# Substitutions in a nanobody against a MaoC family dehydratase

The target is a MaoC family dehydratase from Alphaproteobacteria.

Target sequence: MREIAFEEIPGLVGQEICLSDWLEVDQAMIDRFAAATGDHQWIHVDVPRATAEIGGTIAHGYLTLSLIPRLAESRWRLRGEGRRINYGLDRLRFITPVPSGGRVRLRQTLAAVEPSGEGLRLAIDSVMELDGAARPAFAARNILLIFPG

Starting nanobody, numbered sequentially along the chain: EVQLLESGGGLVQAGDSLRLSCAASGRTSSVFAMGWFRQAPGKEREFVAAISIRGGSTYYADSVKGRFTISRDNAKNTVYLQMNSLKPEDTAIYYCAAMSFPDDDGPPNLLFRTYWGQGTQVTVSS

Modelled complex:
């Protein structure tokens, strides 16, 4: 866990601010996401068919995106101050399907910082790496709003 | 490429146990899962069990749940299928499978690649 003072954020532009531990995306996680969202397409939930036809079930792309807050918060937080708000994404590309049983980890670099009222608007380049794959699961530019409190 | 070598098949009686082994060699770094399929005469190849190589999560076909256990030894790049309470319906050629990420830069809609062993016969007599 790295604590970052509000005042030091602009000086971190260009630096890697997160490299998480690996997290397994297992079939139970995928099934719970399918139940939560109603997306029960066979490529996500029908293990025998998907394994035979495409080599395994795959996580929903949005499930993998949804892991960013959990993985980022395992590595950094704002020291003793306000809140981080997921404001949006400037871009997102899903690149490599994440199979059931695959492992992902989050790598983040602070790309830009701008004033936003009493807080800061951070652009963070996020790459969800996929263990054993030549390319990541996805690449995105996340936009966070940070407020001092 | 990935090569798979199965062993441990044979002739047993109903109710007996048998343990299959599958050793993987070659470019195993992109293998994310290994498993077992089986094919009885005149039938299609069917899924039996799979295990994730890094995380160890397991999945089983309903027909073998509670009787079969898949496990791994990552130091030896080997997976095992422990088959208990065998039934004549389990008679089949058992194929090891390794599921891997593709290693080319092709279009983003690439499927995973599956490598197959040559199979090992399991025969369960009444």
């Amino acid at each position: 866990m790295r604590e970052i003072a509000f005042e030091e954020i602009p000086g971190l532009v260009g630096q890697e601010i997160c490299l998480s531990d690996w997290l397994e995306v297992d079939q139970a996680m995928i099934d719970r996401f399918a139940a939560a969202t109603g997306d029960h397409q066979w490529i996500h939930v029908d293990v025998p068919r998907a394994t035979a036809e495409i080599g395994g079930t795959i996580a929903h792309g949005y499930l993998t995106l949804s892991l960013i807050p959990r993985l980022a918060e395992s590595r950094w937080r704002l020291r003793g101050e306000g809140r981080r708000i997921n404001y949006g994404l400037d871009r997102l590309r899903f690149i490599t399907p994440v199979p059931s049983g695959g492992r992902v980890r989050l790598r983040q670099t602070l790309a830009a910082v701008e004033p936003s009222g009493e807080g800061l608007r951070l652009a963070i380049d996020s790459v969800m790496e996929l263990d054993g794959a030549a390319r990541p699961a996805f690449a995105a530019r996340n936009i966070l709003l940070i407020f001092p409190g | 490429e990935v090569q798979l070598l199965e062993s441990g098949g044979g002739l047993v009686q109903a109710g007996d146990s048998l343990r299959l082994s599958c050793a993987a060699s070659g470019r195993t770094s992109s293998v994310f899962a290994m498993g077992w399929f089986r094919q009885a005469p005149g039938k299609e190849r069917e899924f039996v069990a799979a295990i994730s190589i890094r995380g160890g999560s397991t999945y089983y076909a309903d027909s073998v749940k509670g009787r079969f256990t898949i496990s791994r030894d990552n130091a030896k790049n080997t997976v095992y299928l422990q088959m208990n309470s065998l039934k004549p319906e389990d008679t089949a050629i058992y194929y090891c499978a390794a599921m891997s990420f593709p290693d080319d830069d092709g279009p983003p809609n690439l499927l995973f690649r599956t490598y197959w062993g040559q199979g090992t016969q399991v025969t369960v007599s009444s």

All structures and changes in binding described here are computed predictions, and none has been checked by experiment.

## CDR2 and the aromatic residues of CDR3

The first candidate, G55Y+Y59V, is far inferior to the starting design by the score. In CDR2, the binder's Gly55 only grazes target Glu24, while Tyr59 lies against target Gln27 and Val47. The candidate cannot be placed reliably, so either added bulk at 55 or the lost ring at 59 could be responsible.

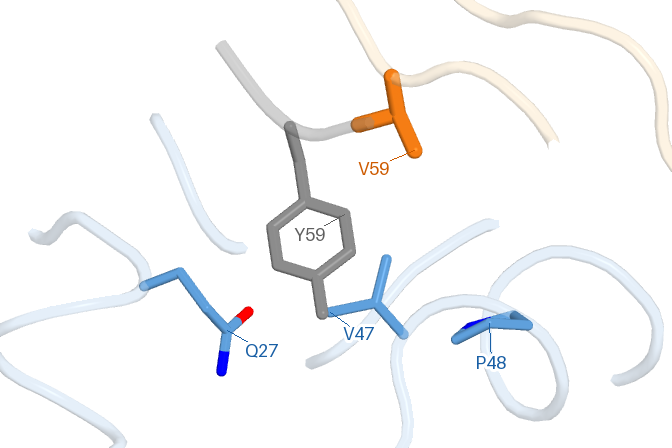
Y59V beside target Gln27, Val47 and Pro48, with the old side chain gray, the new one orange and target residues blue. In every panel, a dashed line is a polar contact in that particular model; a bond that most other predictions lack is treated as absent in the text.

F112M is predicted to impair binding severely. The CDR3 residue Phe112 rests on target Gly55, Ile58, Pro97 and Pro99, and with methionine there is no dependable model of the complex. Both side chains are hydrophobic, which suggests that this patch needs the shape of a broad, rigid ring.

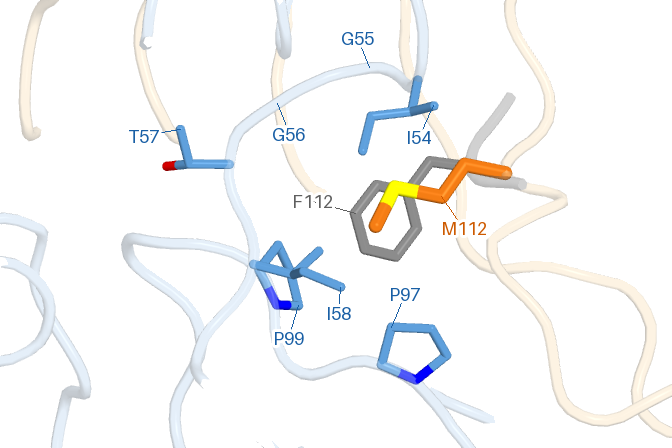
F112M with target Gly55, Ile58, Pro97 and Pro99.

With F101P, the modelled interface deteriorates sharply. Phe101, also in CDR3, covers target Thr96, Pro99, Leu130, Gly132 and Ala133. Proline has far less reach and restricts the backbone, and either property may explain why no clear binding arrangement emerges.

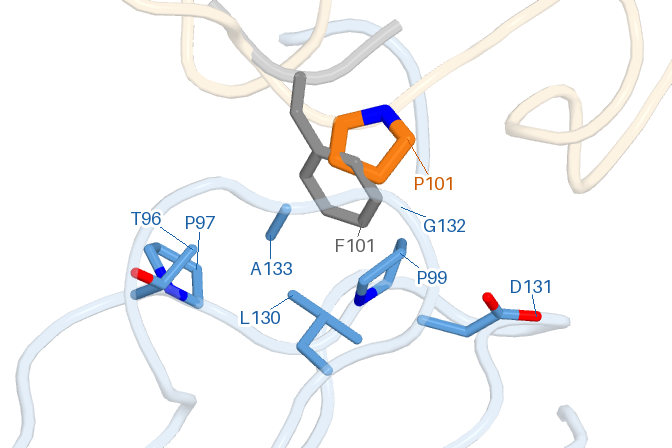
F101P with target Thr96, Pro99, Leu130, Gly132 and Ala133.

## CDR1 and the margins of the interface

A33L+G106M is predicted to improve binding. In CDR1, Ala33 has no lasting target contact, whereas Leu33 just reaches target Ser100 and Gly101. In CDR3, Met106 gives up the faint contact of glycine with target Arg135.

Elsewhere, binder Tyr59 gains a hydrogen bond to target Asp31, Ser57 settles against target Asp26, and Leu111 meets target Pro97. Binder Phe37, Phe47 and Met99 lose contact with target Ala52, Thr51 and Gly55, respectively. The benefit may be indirect and cannot be assigned to either substitution. Both are carried forward in the best design so far.

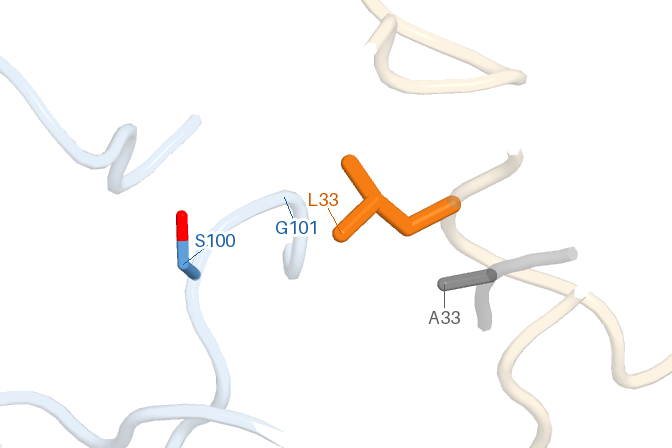
A33L with target Ser100 and Gly101.

Y59F+L110M scores far below that design. Phenylalanine keeps the ring of binder Tyr59 but lacks the hydroxyl that can bond to target Asp31, while Leu110 in CDR3 only brushes target Glu53. The lost hydrogen bond is a plausible cause, but the substitutions are paired and the resulting structure is uncertain.

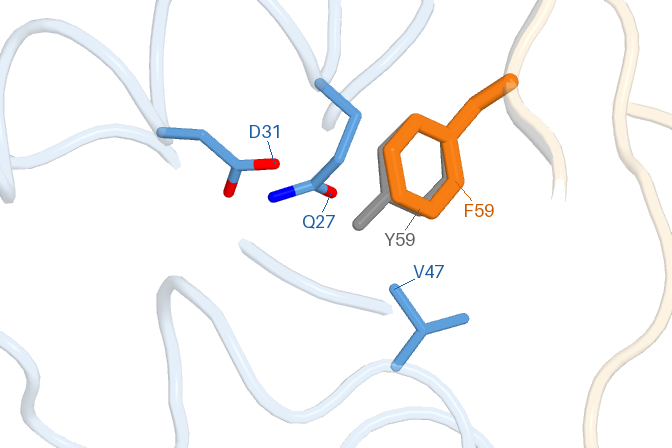
Y59F, overlaid on the earlier design's pose, with target Gln27, Asp31 and Val47.

For N109D+F112I, the modelled interaction gets much weaker, and no reliable complex is found. Binder Asn109 has no persistent contact to lose. Phe112, however, sits on target Gly55, Ile58 and Pro99 and shares a backbone hydrogen bond with target Ile54. Branched isoleucine probably fills this site poorly, although the new charge at 109 may contribute.

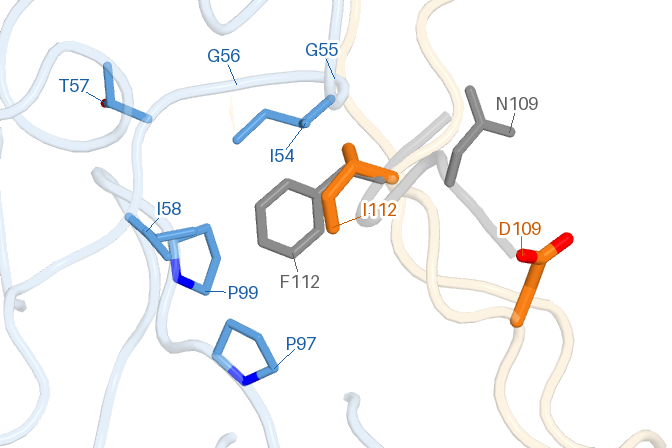
F112I+N109D, overlaid on the earlier design's pose, with target Ile54, Gly55, Ile58 and Pro99.

## Near the target's acidic residues and prolines

S57D is predicted to bind far more weakly and has no well-defined position on the target. Ser57 in CDR2 hydrogen bonds to target Glu24 and Asp26. Aspartate replaces its donor hydroxyl with a negative charge beside two others, which is probably costly in this binding arrangement.

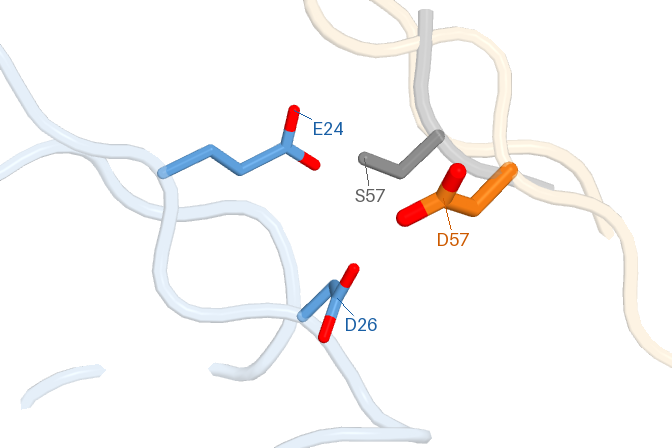
S57D with target Glu24 and Asp26.

F101Y+L110F is inferior by the score. Binder Tyr101 keeps the contacts with target Pro99, Leu130, Gly132 and Ala133, and Phe110 reaches target Pro97. Binder Met99 regains target Gly55, but Leu111 leaves Pro97, Ser57 stops packing against target Asp26, and Tyr59 loses its bond to target Asp31. The new ring at 110 may displace useful contacts as it makes its own.

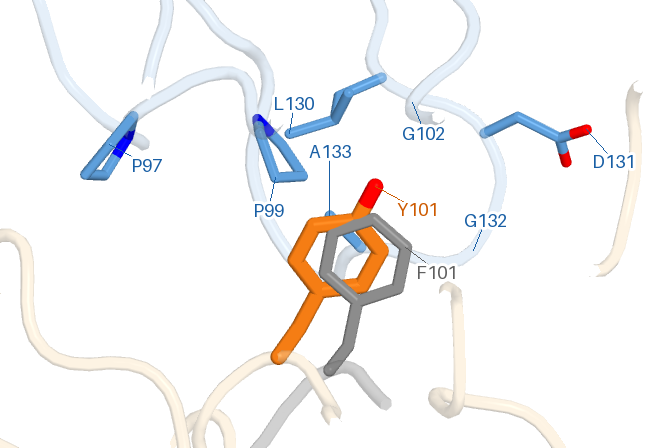
F101Y with target Pro99, Leu130, Gly132 and Ala133.

The modelled interface deteriorates badly with F32V+F112S. Phe32 in CDR1 and Phe112 both touch target Pro99, and aromatic faces pair well with proline rings. Removing both probably strips away much of the packing here, though the complex is too uncertain to show it.

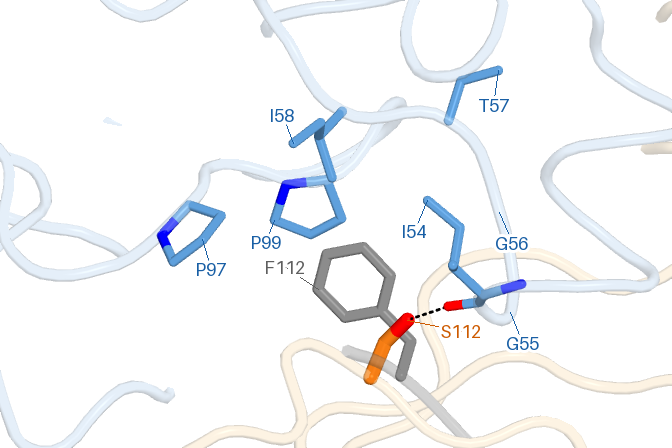
F112S with target Gly55, Ile58, Pro97 and Pro99.

F32W+S57T is predicted to impair binding greatly. Tryptophan enlarges the binder's ring beside target Pro99, and threonine adds a methyl group to the side chain that bonds to target Glu24 and Asp26. Either could cause crowding, but no trustworthy structure is available to tell.

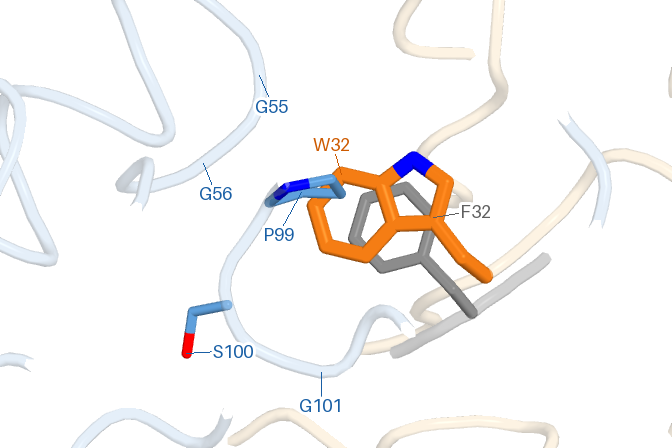
F32W with target Gly55, Pro99 and Ser100.

## Around the target's Thr51 and Gly55

With S52T+S57D+M99F, the modelled interaction gets stronger. The binder shifts on the target, and in CDR3 Phe99 packs against target Thr51 and Gly55, where methionine only skimmed Gly55. Framework residues Phe37 and Phe47 recover target Ala52 and Thr51, respectively, though Phe47 leaves target Val47. Binder Tyr59 switches its hydrogen bond from target Asp31 to Ser100.

In CDR2, Thr52 stays against target Gly101 but loses the bond to target Glu24, and Asp57 trades serine's hydrogen bonds for a like-charge approach to Glu24 and Asp26. Since S57D alone scores so poorly, its effect appears to depend on context, with the new packing perhaps offsetting the repulsion. All three substitutions enter the best design so far.

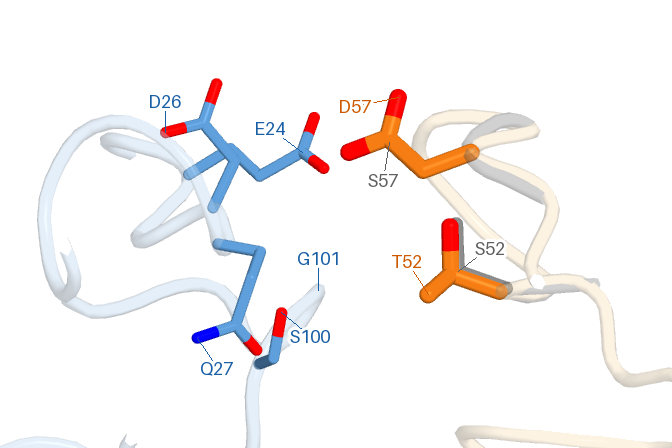
S57D+S52T, with the previous binder overlaid on the new pose, beside target Glu24, Asp26 and Gly101.

F32H is far superior by the score. Binder His32 keeps the contact with target Pro99 and adds a hydrogen bond to the backbone of target Gly55. Binder Arg54 also gains a backbone hydrogen bond to target Arg103 and packing against Asp131, while its like-charge contact with Arg103 disappears. Histidine probably suits the site because it offers a compact ring with polar nitrogens. This single substitution is kept in the best design so far.

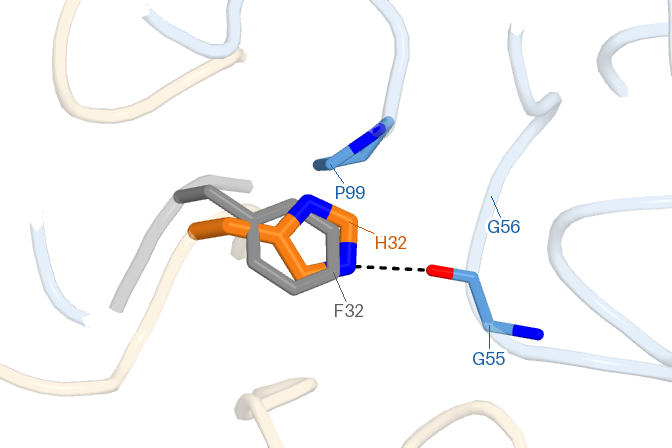
F32H with target Gly55, Gly56 and Pro99.

## The CDR3 core and its neighbors

S30G+F101N is predicted to bind much more weakly. Position 30 in CDR1 grazes target Gly132 before and after, but Asn101 retains only target Ala133 from the broad patch that phenylalanine covers. Binder Leu33 gains target Thr51, while Arg54 and Tyr59 lose their hydrogen bonds to target Arg103 and Ser100. A small polar amide seems a poor match for the largely nonpolar surface under position 101.

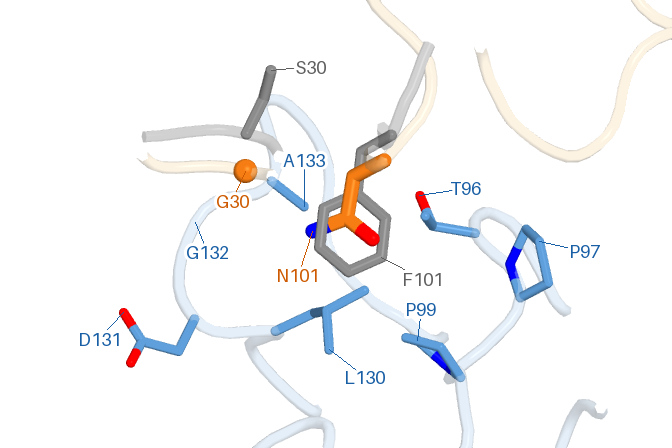
F101N+S30G with target Thr96, Pro99, Leu130, Gly132 and Ala133.

F99V makes the modelled interaction far weaker. Binder Val99 still touches target Gly55 but falls short of Thr51, and His32 loses its hydrogen bond. The phenylalanine ring therefore seems both to span the two target residues and to support the neighboring CDR1 contact.

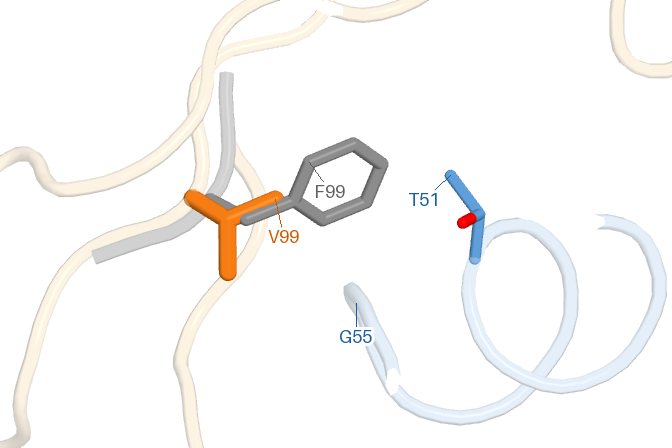
F99V with target Thr51 and Gly55.

G55I+F99P is far inferior by the score. Where the binder's glycine makes only faint contact, Ile55 presses against target Glu24, Asp26 and Gly101, and Asp57 no longer lies close to Glu24. Binder Pro99 loses target Thr51, as valine does, and Arg54 trades its bond to target Arg103 for a like-charge approach. Nonpolar bulk against carboxylates probably offers little to offset these losses.

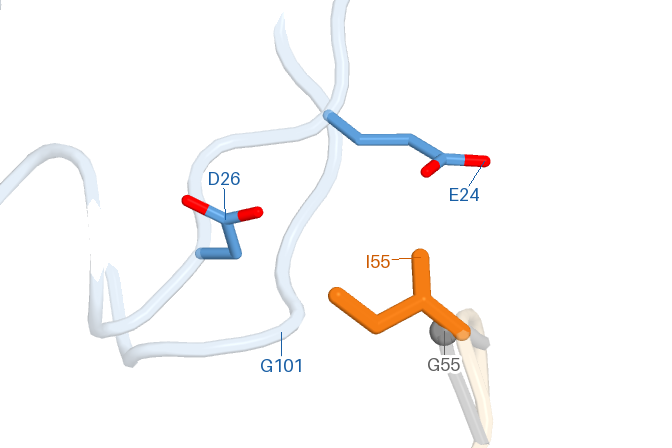
G55I with target Glu24, Asp26 and Gly101.

F101Y+D104A leaves predicted binding about the same, and neither substitution is kept. Binder Tyr101 loses target Thr96 but covers the rest of the patch, while position 104 stays only loosely in touch with target Ala134 and Arg135. Tyrosine appears tolerable at 101, hinting that L110F accounts for the earlier decline with F101Y+L110F.

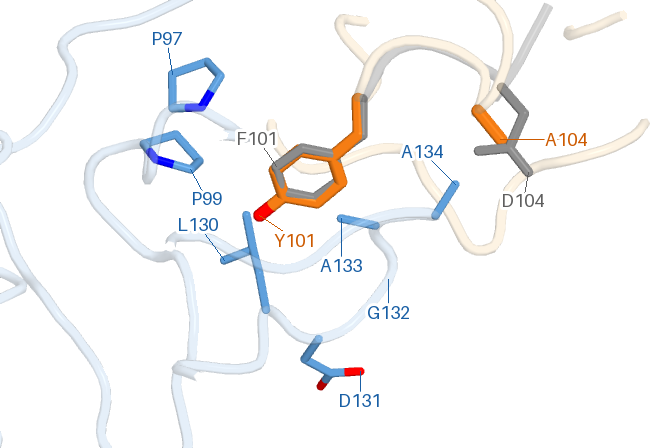
F101Y+D104A with target Pro99, Leu130, Gly132, Ala133 and Ala134.

D57L+F99T+L111R is predicted to impair binding heavily. Binder Leu57 removes the like-charge pairing and rests against target Asp26, and Leu110 gains target Ile58. However, Thr99 loses target Thr51, and the His32 hydrogen bond disappears. Arg111 only skims target Glu53 and Ile54, where leucine packs against Ile54 and Pro97. The lost hydrophobic packing probably outweighs any electrostatic relief.

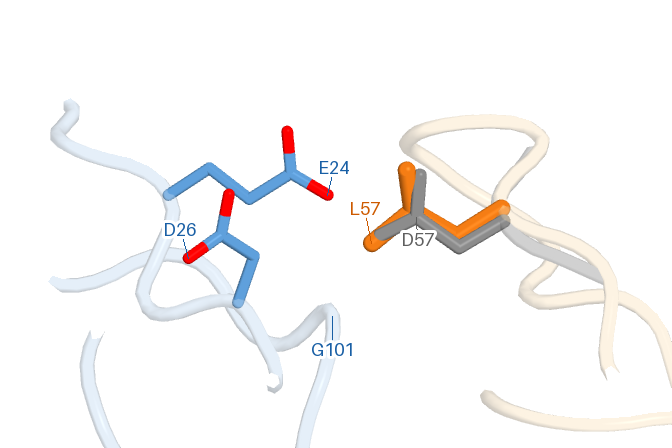
D57L with target Glu24, Asp26 and Gly101.

With S30N+L33H, the modelled interface deteriorates drastically and no credible complex is found. Both CDR1 residues start with only light contacts, Ser30 with target Gly132 and Leu33 with target Thr51, Gly55 and Gly56. These contacts do not explain so large a change.

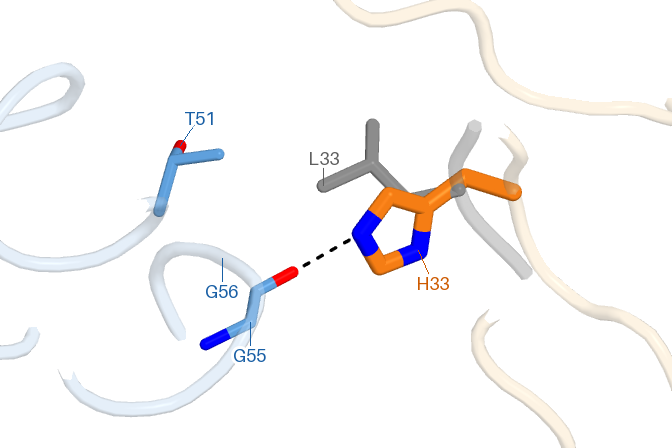
L33H with target Thr51, Gly55 and Gly56.

## What the target asks of a binder

The best design overall carries F32H+A33L+S52T+S57D+M99F+G106M. It is predicted to bind far more tightly than the starting nanobody, and its interface is modelled with confidence.

Final sequence: EVQLLESGGGLVQAGDSLRLSCAASGRTSSVHLMGWFRQAPGKEREFVAAITIRGGDTYYADSVKGRFTISRDNAKNTVYLQMNSLKPEDTAIYYCAAFSFPDDDMPPNLLFRTYWGQGTQVTVSS

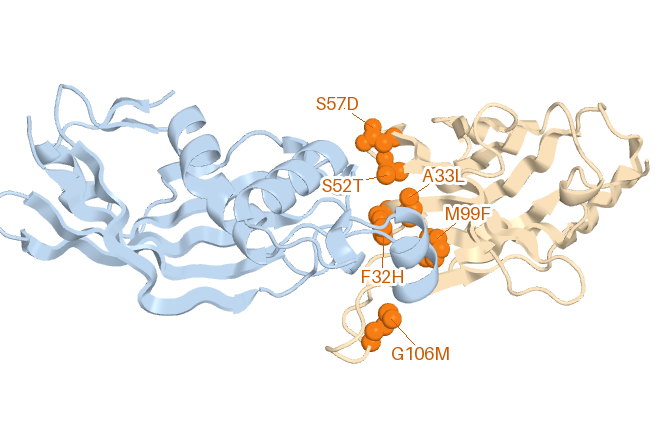
The whole final complex, with the target pale blue, the binder pale orange and side chains that differ from the start as orange spheres.

The predictions favor a binder built around rings. Phe112 covers target Gly55, Ile58, Pro97 and Pro99, Phe99 spans target Thr51 and Gly55, and phenylalanine or perhaps tyrosine at 101 covers the patch around target Pro99 and Leu130. At 32 they favor histidine, which combines proline packing with a hydrogen bond to the target's backbone.

Around this core, the favored design keeps hydrophobic Leu111 on target Ile54 and Pro97, and framework Phe37 and Phe47 on the helix containing target Thr51. Binder Tyr59 supplies both a ring and a hydroxyl, and Arg54 forms a salt bridge with target Asp131.

The predictions argue against replacing the CDR3 rings with smaller or nonaromatic side chains and, less conclusively, against bulk at binder position 55. A negative charge near target Glu24 and Asp26 also calls for caution, since Asp57 is accommodated only in the company of other substitutions.